Student: What stands out on this target is a methionine in a loop just ahead of a Ser-Thr-Pro stretch, a greasy side chain that a binder could cover. The target is a thioredoxin family protein from Burkholderiales, and the binder is a small helical protein.
Target sequence: MDIKVLGTGCANCKATIALIDQVAQAKGVTVTLEKIEELRDIMRYGIMSTPGVVINGKVVHAGGVPSRDKIEQWFTANA
Starting binder: NNPPSPPSSSSELIEEDEEILAILDRNLRRIRRRLRQMRPGDENVDDMREFLALLEALREEIKREIRRARQ

Modelled complex:
Amino acid sequence: MDIKVLGTGCANCKATIALIDQVAQAKGVTVTLEKIEELRDIMRYGIMSTPGVVINGKVVHAGGVPSRDKIEQWFTANA
Amino acid sequence: NNPPSPPSSSSELIEEDEEILAILDRNLRRIRRRLRQMRPGDENVDDMREFLALLEALREEIKREIRRARQ
């Protein structure tokens, strides 16, 4: 499953990446994670805050660290 | 008579920067509108203000690039 994390490398961006990895490991899902850190690239997604999360070209989260439950739903919805 | 290859760097840079400014202005309007609708202390307000500040700084950087390219 291909996931993009939009963010400039702030603490919340790092926490989001770590939590995604943790949930993927717990569910046995293989994730390919790409970090998009250039603001010129991030802004093209139209998010209103970082971190942003993009799955299959769709923004599924923007702002704050997503909850574990929300991340689990991403893997269920995209399975 | 000019080759069909990419335009000169100065003209191409200005066109790209103007596209970036258009996207930034649209995003800034949306973020500012959303912040006006939110209550003080709402979750993510600080994250949105921080992101807004980053986009505003980029907008000013892009404007400076265009000015320099037009010199």
What surrounds that methionine, and how does the binder meet it?

Tutor: It is the target's Met48, flanked by Gly46, Ile47, Ser49 and Thr50. Beside that loop, a helix offers Leu39, Arg40, Ile42, Met43 and Arg44, and another loop brings Gly63 and Gly64. Two binder helices cover the site. Helix 1 runs Ile20, Ile23, Leu24 and Ile31 along Met43 and Met48, while Asn27 and Arg30 hydrogen-bond to the target's backbone. Helix 2 centres on Phe51, with Asp47 and Met48 to one side and Leu55, Leu58, Glu61 and Glu65 to the other. Structures and binding outcomes here are all computed, none measured, so whether any design really binds is unknown. The starting design is the first template.

Student: Had the binder carried Ile23Met + Leu24Trp + Phe51Tyr + Leu55Ile, would it have held the target more firmly?

Tutor: No, much less firmly, by prediction. Ile23 packs on the target's Met43 and Arg44, but Met23 only grazes them. Trp24 keeps Leu24's packing on Met43, and adds Gly46 and a hydrogen bond to Met43's backbone. Tyr51 keeps all of Phe51's packing and gains a hydrogen bond to Ile47's backbone. Ile55 loses Leu55's firm packing on Leu39. Elsewhere, Asn27 and Arg30 lose their backbone hydrogen bonds. Perhaps the bulky tryptophan disturbs its neighbours, but no single mutation can be blamed. The template stays.

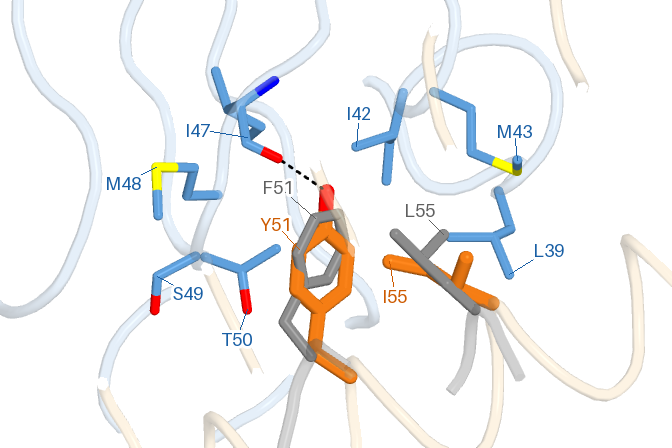
Phe51Tyr and Leu55Ile near target residues Leu39, Ile42, Met43, Ile47, Met48, Ser49 and Thr50; old side chains are gray, new ones orange and the target's residues blue. Here and below, any dashes link polar atoms that lie close in one sampled model; only those that persist from model to model count as bonds in the text.

Student: How would binding shift if the template took on Asp17Ala + Arg30Gln + Arg34Gln + Phe51Leu?

Tutor: It would probably weaken, plainly though not drastically. Asp17 only brushes the target's Arg40, and Ala17 loses even that. Arg30 hydrogen-bonds to Gly46's backbone and packs on Met48; Gln30 merely skims both. Gln34 still packs on Met48, as Arg34 does. Leu51 keeps Ile47, Met48, Ser49 and Thr50 but gives up Phe51's packing on Leu39 and Ile42. A likely reason is that leucine, smaller than phenylalanine, covers less of the greasy patch. The template is unchanged.

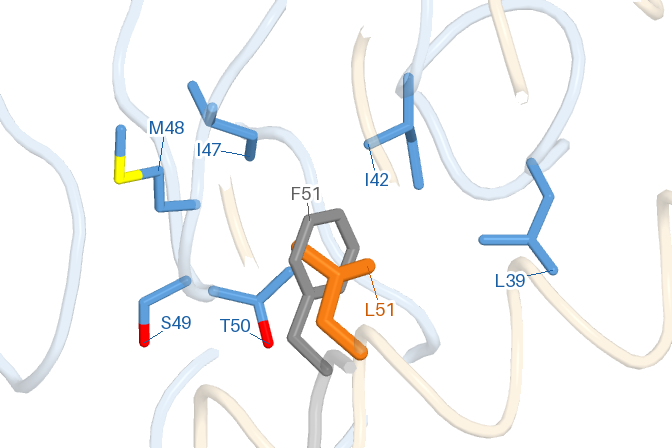
Phe51Leu with target residues Leu39, Ile42, Ile47, Met48, Ser49 and Thr50.

Student: Judge the Ile31Tyr + Asn44Leu + Leu55Thr + Ile62Gln mutant: does binding to the target drop?

Tutor: Yes, it is predicted to drop a long way. In the template, Ile31 packs on the target's Met48 and Leu55 on Leu39, while Asn44 just touches Gly63 and Gly64, and Ile62 just touches Arg40. The mutant's modelled complex is too uncertain to say what the new side chains do. One plausible factor is that polar Thr55 suits greasy Leu39 poorly, though the mutations can't be separated. The same template goes forward.

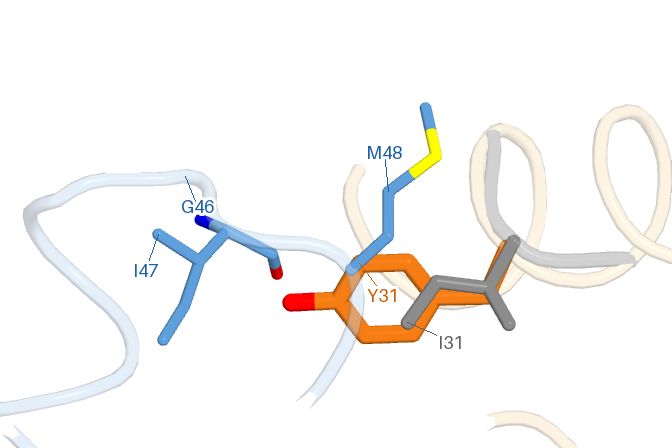
Ile31Tyr laid onto the earlier design's pose, with target residues Gly46, Ile47 and Met48.

Student: Should I expect Ile23Tyr + Leu24Val + Asn27Ile + Phe51Gln to boost binding?

Tutor: No, expect a large decline. The mutations replace Ile23's packing on the target's Met43 and Arg44, Leu24's packing on Met43, Asn27's hydrogen bond to Met43's backbone, and Phe51's broad packing from Leu39 to Thr50. No trustworthy placement emerges for the new side chains. Gln51 probably hurts, being polar where the target is mostly greasy, but three other contact residues change with it. The template holds its place.

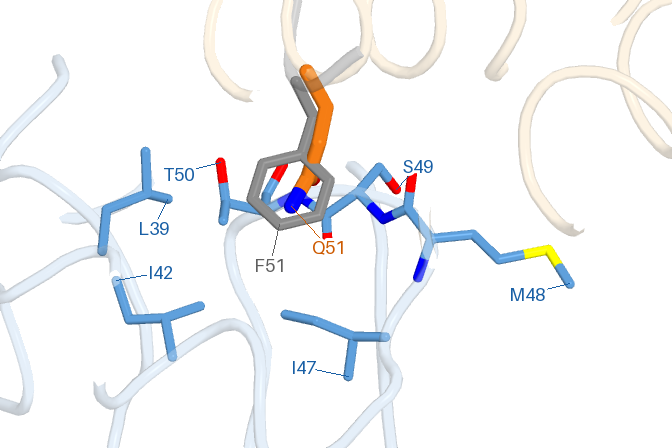
Phe51Gln laid onto the earlier design's pose, with target residues Leu39, Ile42, Ile47, Met48, Ser49 and Thr50.

Student: Claim: the Glu19Gln + Leu54Arg + Ile62Met mutant and the template bind the target about equally. True or false?

Tutor: False; the mutant is predicted to bind worse, by a plain margin. Glu19 forms a salt bridge with the target's Arg44, and Gln19 has no lasting contact. Arg54 does more than Leu54 did: it packs on Thr8 and Leu39 and hydrogen-bonds to Thr8, where leucine only brushed them. Met62 grazes Arg40 just as Ile62 does. Nearby, Leu55 loses its packing on Leu39. Neutral glutamine can't replace glutamate's charge pairing, which may contribute. None of these mutations is kept.

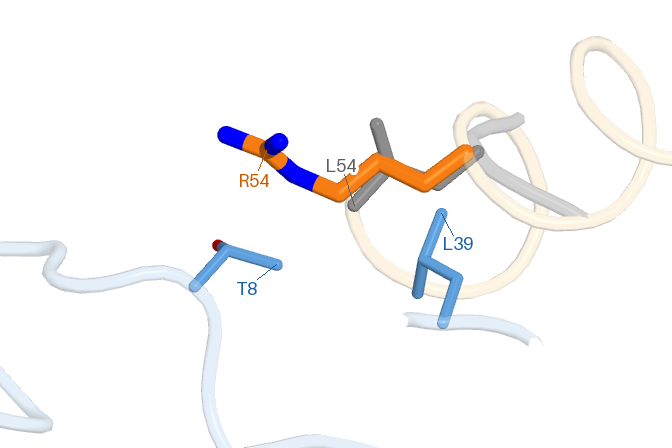
Leu54Arg beside target residues Thr8 and Leu39.

Student: Is the interaction likely to be reinforced by Ile23Val + Asn27Ser + Ile31Thr + Leu54Ala?

Tutor: No, it is likely to be badly undermined. Val23 still packs on the target's Met43 but loses Ile23's hold on Arg44. Ser27 only grazes Met43, without Asn27's backbone hydrogen bond. Thr31 skims Met48, where Ile31 packs. Ala54 keeps a faint touch on Leu39 but loses Leu54's touch on Thr8. Glu19's salt bridge with Arg44 goes too. Asn44 gains contacts with Gly63 and Gly64, evidently too little to compensate. The shared theme may be size: every new side chain is smaller. The template remains as it was.

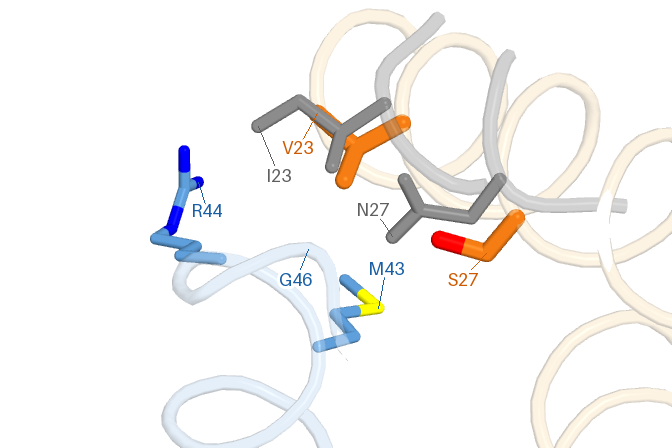
Ile23Val and Asn27Ser near target residues Met43, Arg44 and Gly46.

Student: If the template had Asp47Tyr + Phe51Leu + Leu55Ala, would it grip the target more firmly?

Tutor: No, far less firmly, according to the predictions. Asp47 hydrogen-bonds to the backbone of the target's Gly64, Phe51 packs across the central patch, and Leu55 packs on Leu39. The mutant's own contacts can't be read reliably. Two of the three mutations shrink greasy side chains on helix 2, so lost coverage is a reasonable suspicion, but Tyr47 could matter as well. The template carries on.

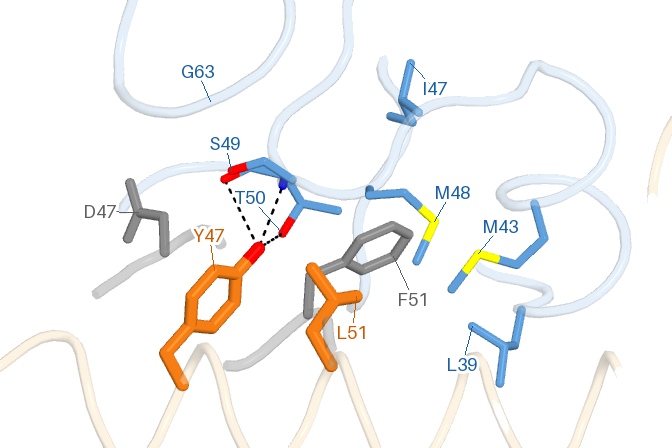
Phe51Leu and Asp47Tyr with target residues Leu39, Met43, Ile47, Met48, Ser49, Thr50 and Gly63.

Student: What would happen to binding with Ser10Ile + Glu19Asp + Ile20Gln + Phe51Tyr?

Tutor: It would probably strengthen, by a plain margin. Position 10 has no lasting contact before or after. Asp19 loses Glu19's salt bridge with the target's Arg44. Gln20 keeps Ile20's packing on Met43, and adds packing on Arg40 and a hydrogen bond to it. Tyr51 packs on the same residues as Phe51. Asp17 gains a salt bridge with Arg40 and Ile62 packs there, while Leu55 loses Leu39 and Glu61 its salt bridge. Gln20's added polar contact may help, but the mutations weren't separated. All four are carried forward in the new template.

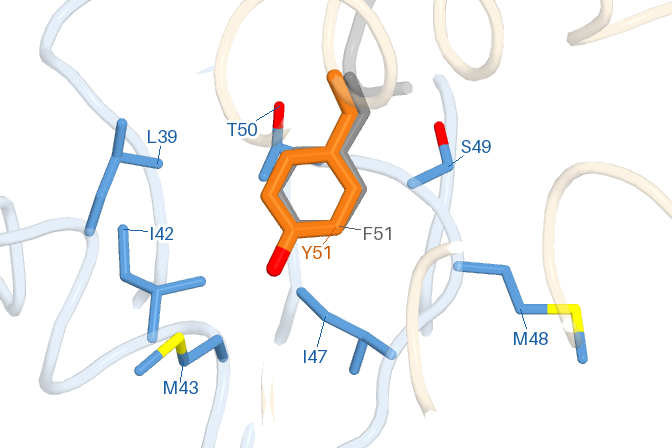
Phe51Tyr with target residues Leu39, Ile42, Met43, Ile47, Met48, Ser49 and Thr50.

Student: Judge Asp19Glu + Ile31Tyr + Met48Gln + Glu65Gln on this new template: does binding drop?

Tutor: Yes, steeply, in the predictions. Position 19 makes no lasting contact either way. Tyr31 keeps Ile31's packing on the target's Met48, adds Ile47, and hydrogen-bonds to the backbone of Gly46 and Ile47. Gln48 packs on the target's Met48, as the binder's Met48 does, and on Ser49. Gln65 swaps Glu65's salt bridge with Arg40 for a hydrogen bond, and Arg30 loses its packing on Met48. Losing a charge pair may cost something, but these contacts don't explain so large a fall. The template stays put.

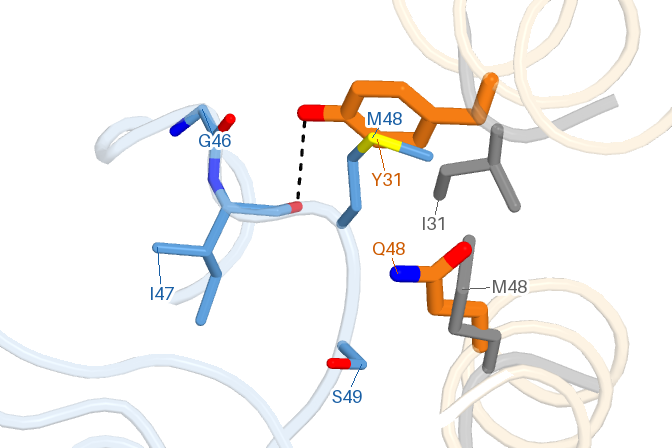
Ile31Tyr and Met48Gln near target residues Gly46, Ile47, Met48 and Ser49.

Student: Is a boost likely from Leu24Phe + Arg30Leu + Met48Ser + Glu65Ala?

Tutor: No, a large decline is expected. Leu24 packs on the target's Met43. Arg30 packs on Met48 and hydrogen-bonds to Gly46's backbone. The binder's Met48 packs on the target's Met48, and Glu65 forms a salt bridge with Arg40. The replacements have no dependable modelled position. Leu30 and Ala65 can't make the polar contacts of the side chains they replace, a likely part of the cost. Nothing is carried over.

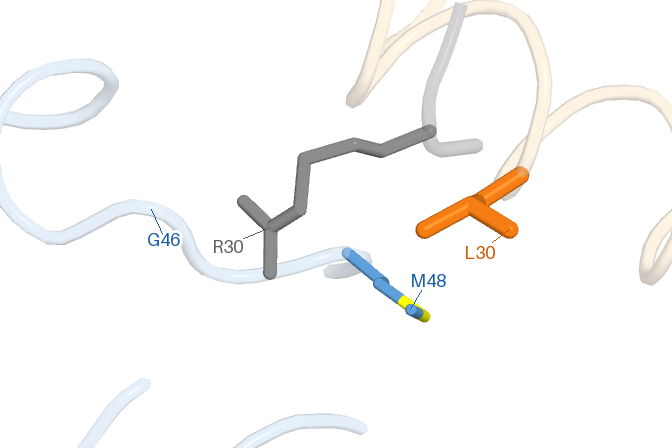
Arg30Leu with target residues Gly46 and Met48.

Student: Claim: the Ile31Arg + Arg34Gln + Asp47Asn + Leu58Ile mutant matches the template. True or false?

Tutor: False; it is predicted to bind much worse. Ile31 and Arg34 pack on the target's Met48, and Leu58 packs on Leu39 and Arg40. In this template Asp47 hydrogen-bonds to Asn12 as well as to Gly64's backbone. The model gives no firm view of what replaces these contacts. A charged arginine at position 31 probably sits badly against greasy Met48, though its share of the loss is unknown. The template is retained.

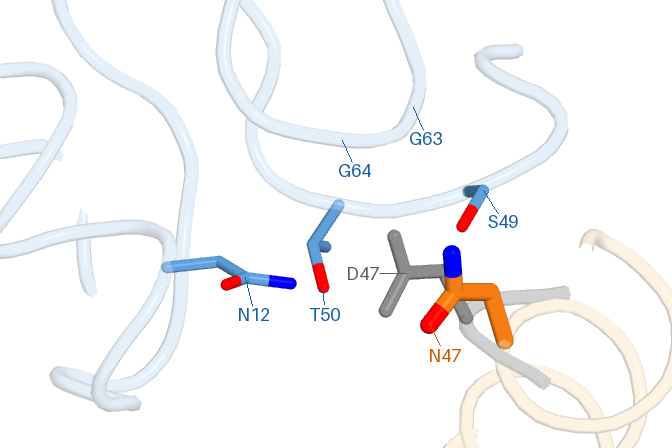
Asp47Asn with target residues Asn12, Ser49, Thr50, Gly63 and Gly64.

Student: Is the interaction likely reinforced by Met48Glu + Leu54Tyr + Glu61Gln?

Tutor: No, heavily undermined, the predictions suggest. Glu48 still packs on the target's Met48 and also reaches Ser49. Tyr54 packs on Thr8, giving up Leu54's packing on Leu39. Gln61 brushes Arg40 exactly as Glu61 does. Contact is therefore mostly preserved, and its quality may be the issue: a charged glutamate is a poor match for a methionine. The template doesn't change.

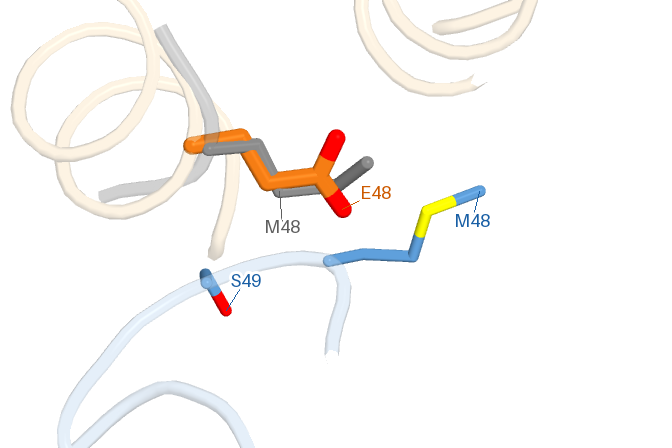
Met48Glu with target residues Met48 and Ser49.

Student: Had the template gained Asp19Ser + Asp47Glu + Leu58Met, would it have bound more firmly?

Tutor: No, less firmly, by a plain predicted margin. Position 19 remains without lasting contact. Glu47 keeps both of Asp47's hydrogen bonds, to the target's Asn12 and to Gly64's backbone. Met58 keeps Leu58's packing on Leu39 and Arg40 and adds Met43. Glu16 gains a salt bridge with Arg44, while Asp17 loses its own with Arg40. On balance the contacts look similar, so they don't explain the decline. The template continues.

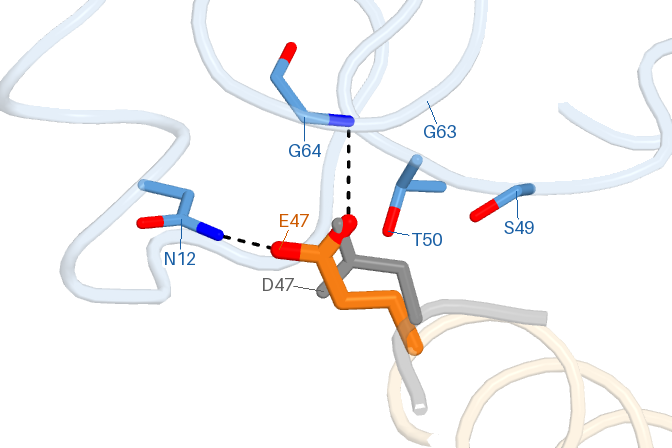
Asp47Glu with target residues Asn12, Ser49, Thr50, Gly63 and Gly64.

Student: How would binding respond to Tyr51Ile + Leu54Glu + Leu58Ile + Glu65Gln?

Tutor: It would probably weaken a great deal. Tyr51 packs on the whole patch from the target's Leu39 to Thr50. Leu54 packs on Leu39, Leu58 on Leu39 and Arg40, and Glu65 forms a salt bridge with Arg40. How the mutant would sit is unclear. Ile51 lacks an aromatic ring to spread over the patch, a likely handicap, but Glu54 puts a charge near Leu39 at the same time. The template survives intact.

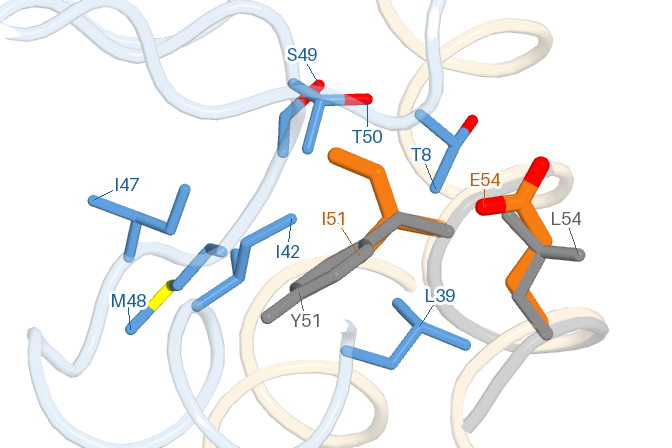
Tyr51Ile and Leu54Glu laid onto the earlier design's pose, with target residues Thr8, Leu39, Ile42, Ile47, Met48, Ser49 and Thr50.

Student: Judge Leu24Phe + Arg34Lys + Asp47Ile: does binding drop?

Tutor: Yes, and by a lot, as modelled. Leu24 packs on the target's Met43, Arg34 on Met48, and Asp47 hydrogen-bonds to Asn12 and Gly64's backbone. The new arrangement can't be modelled with confidence. Ile47's side chain can't form hydrogen bonds, which may contribute, but the other two mutations also touch contact positions. The template is kept.

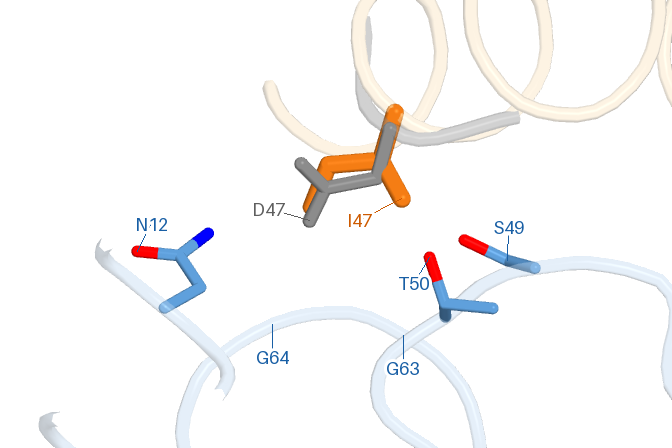
Asp47Ile laid onto the earlier design's pose, with target residues Asn12, Ser49, Thr50, Gly63 and Gly64.

Student: Should I expect Ile23Thr + Asn27Ser + Asn44Val + Glu65Asp to help?

Tutor: No, expect a plain decline. Thr23 still packs on the target's Met43 but loses Arg44. Ser27 grazes Met43 without Asn27's hydrogen bond to its backbone. Val44 packs on Gly63 as Asn44 does, and Asp65 preserves Glu65's salt bridge with Arg40. Leu55 regains Leu39, while Gln20 stops packing on Arg40. Serine's shorter side chain may be why the hydrogen bond at position 27 is lost. The template is still the one to beat.

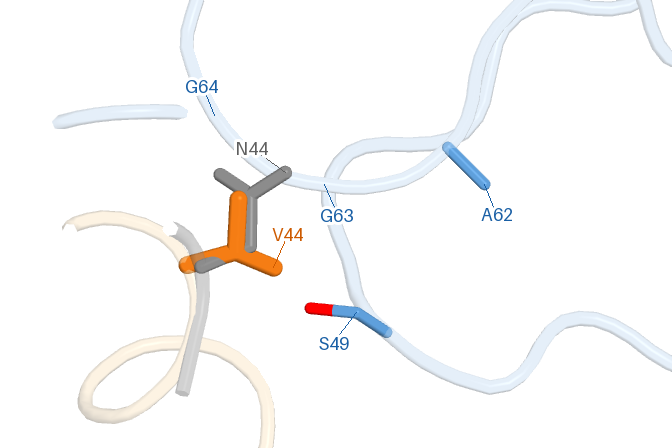
Asn44Val with target residues Ser49, Ala62, Gly63 and Gly64.

Student: Claim: with Asp17Leu + Asp46Arg + Asp47Met, binding stays about equal to the template's. True or false?

Tutor: False; the mutant is predicted to bind better, by a plain margin. Leu17 only brushes the target's Arg40, losing Asp17's salt bridge. Position 46 has no lasting contact before or after. Met47 trades Asp47's hydrogen bonds, to Asn12 and Gly64's backbone, for packing on Gly63 and Gly64. Leu55 regains Leu39, while Leu54 loses it and Gln20 stops packing on Arg40. Met47's greasy contact may compensate for the lost hydrogen bonds, yet Tyr47 and Ile47 came in mutants that fared much worse, so greasiness alone isn't a sufficient account. All three mutations join the template.

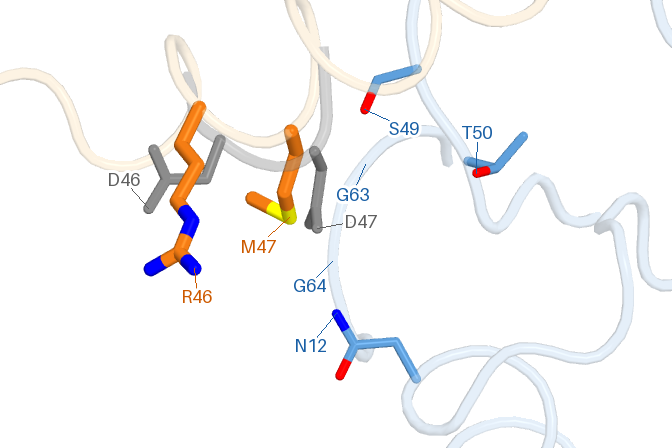
Asp47Met and Asp46Arg with target residues Asn12, Ser49, Thr50, Gly63 and Gly64.

Student: Is the interaction likely reinforced by Ser8Pro + Glu16Thr + Leu54Met?

Tutor: No, it is likely to be strongly undermined. Ser8, in the loop before helix 1, and Glu16 have no lasting contact in the template, and Leu54 only brushes the target's Thr8 and Leu39. The mutant's pose is too doubtful to interpret. With so little contact at stake, the interface doesn't explain the size of the loss. The template is left alone.

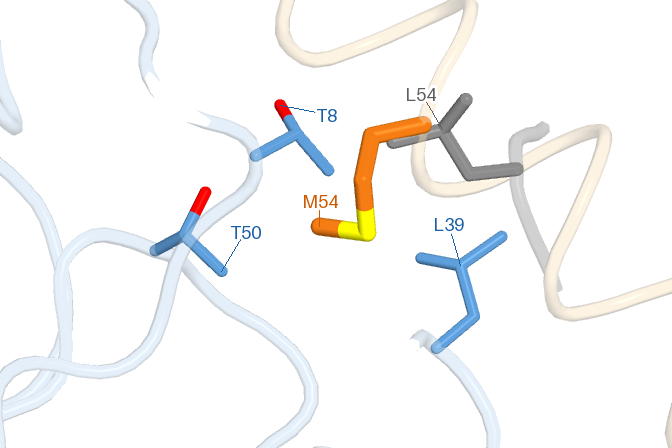
Leu54Met with target residues Thr8, Leu39 and Thr50.

Student: Which design stands at the end, and what does it carry?

Tutor: The best is the template with Ser10Ile + Asp17Leu + Glu19Asp + Ile20Gln + Asp46Arg + Asp47Met + Phe51Tyr, predicted to bind far better than the starting design.
Final binder: NNPPSPPSSISELIEELEDQLAILDRNLRRIRRRLRQMRPGDENVRMMREYLALLEALREEIKREIRRARQ

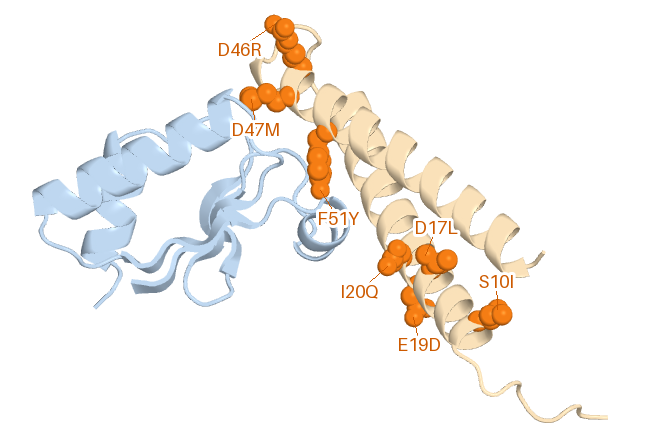
The whole final complex, with the target in pale blue, the binder in pale orange and the side chains that differ from the start as orange spheres.

Student: So what does this target want from a binder?

Tutor: The predictions favor a broad aromatic at position 51, lying over the target's Leu39, Ile42 and the Ile47 to Thr50 loop. Phenylalanine and tyrosine both cover it, while leucine, glutamine and isoleucine appear only in mutants that lost. They also favor greasy side chains at 23, 24 and 31 against Met43 and Met48, a methionine at 48, and leucines at 55 and 58 near Leu39. Asn27 and Arg30 are worth keeping for their hydrogen bonds to the target's backbone, and Glu61 and Glu65 for Arg40's positive charge. Gln20 is a promising partner for both Met43 and Arg40, and Met47 for the two glycines, though each arrived with other mutations. What to avoid, on this evidence, is polar or charged replacements at 48 and 51, and shortened side chains at 27. Because every mutant combined several mutations, these are leanings to test one at a time.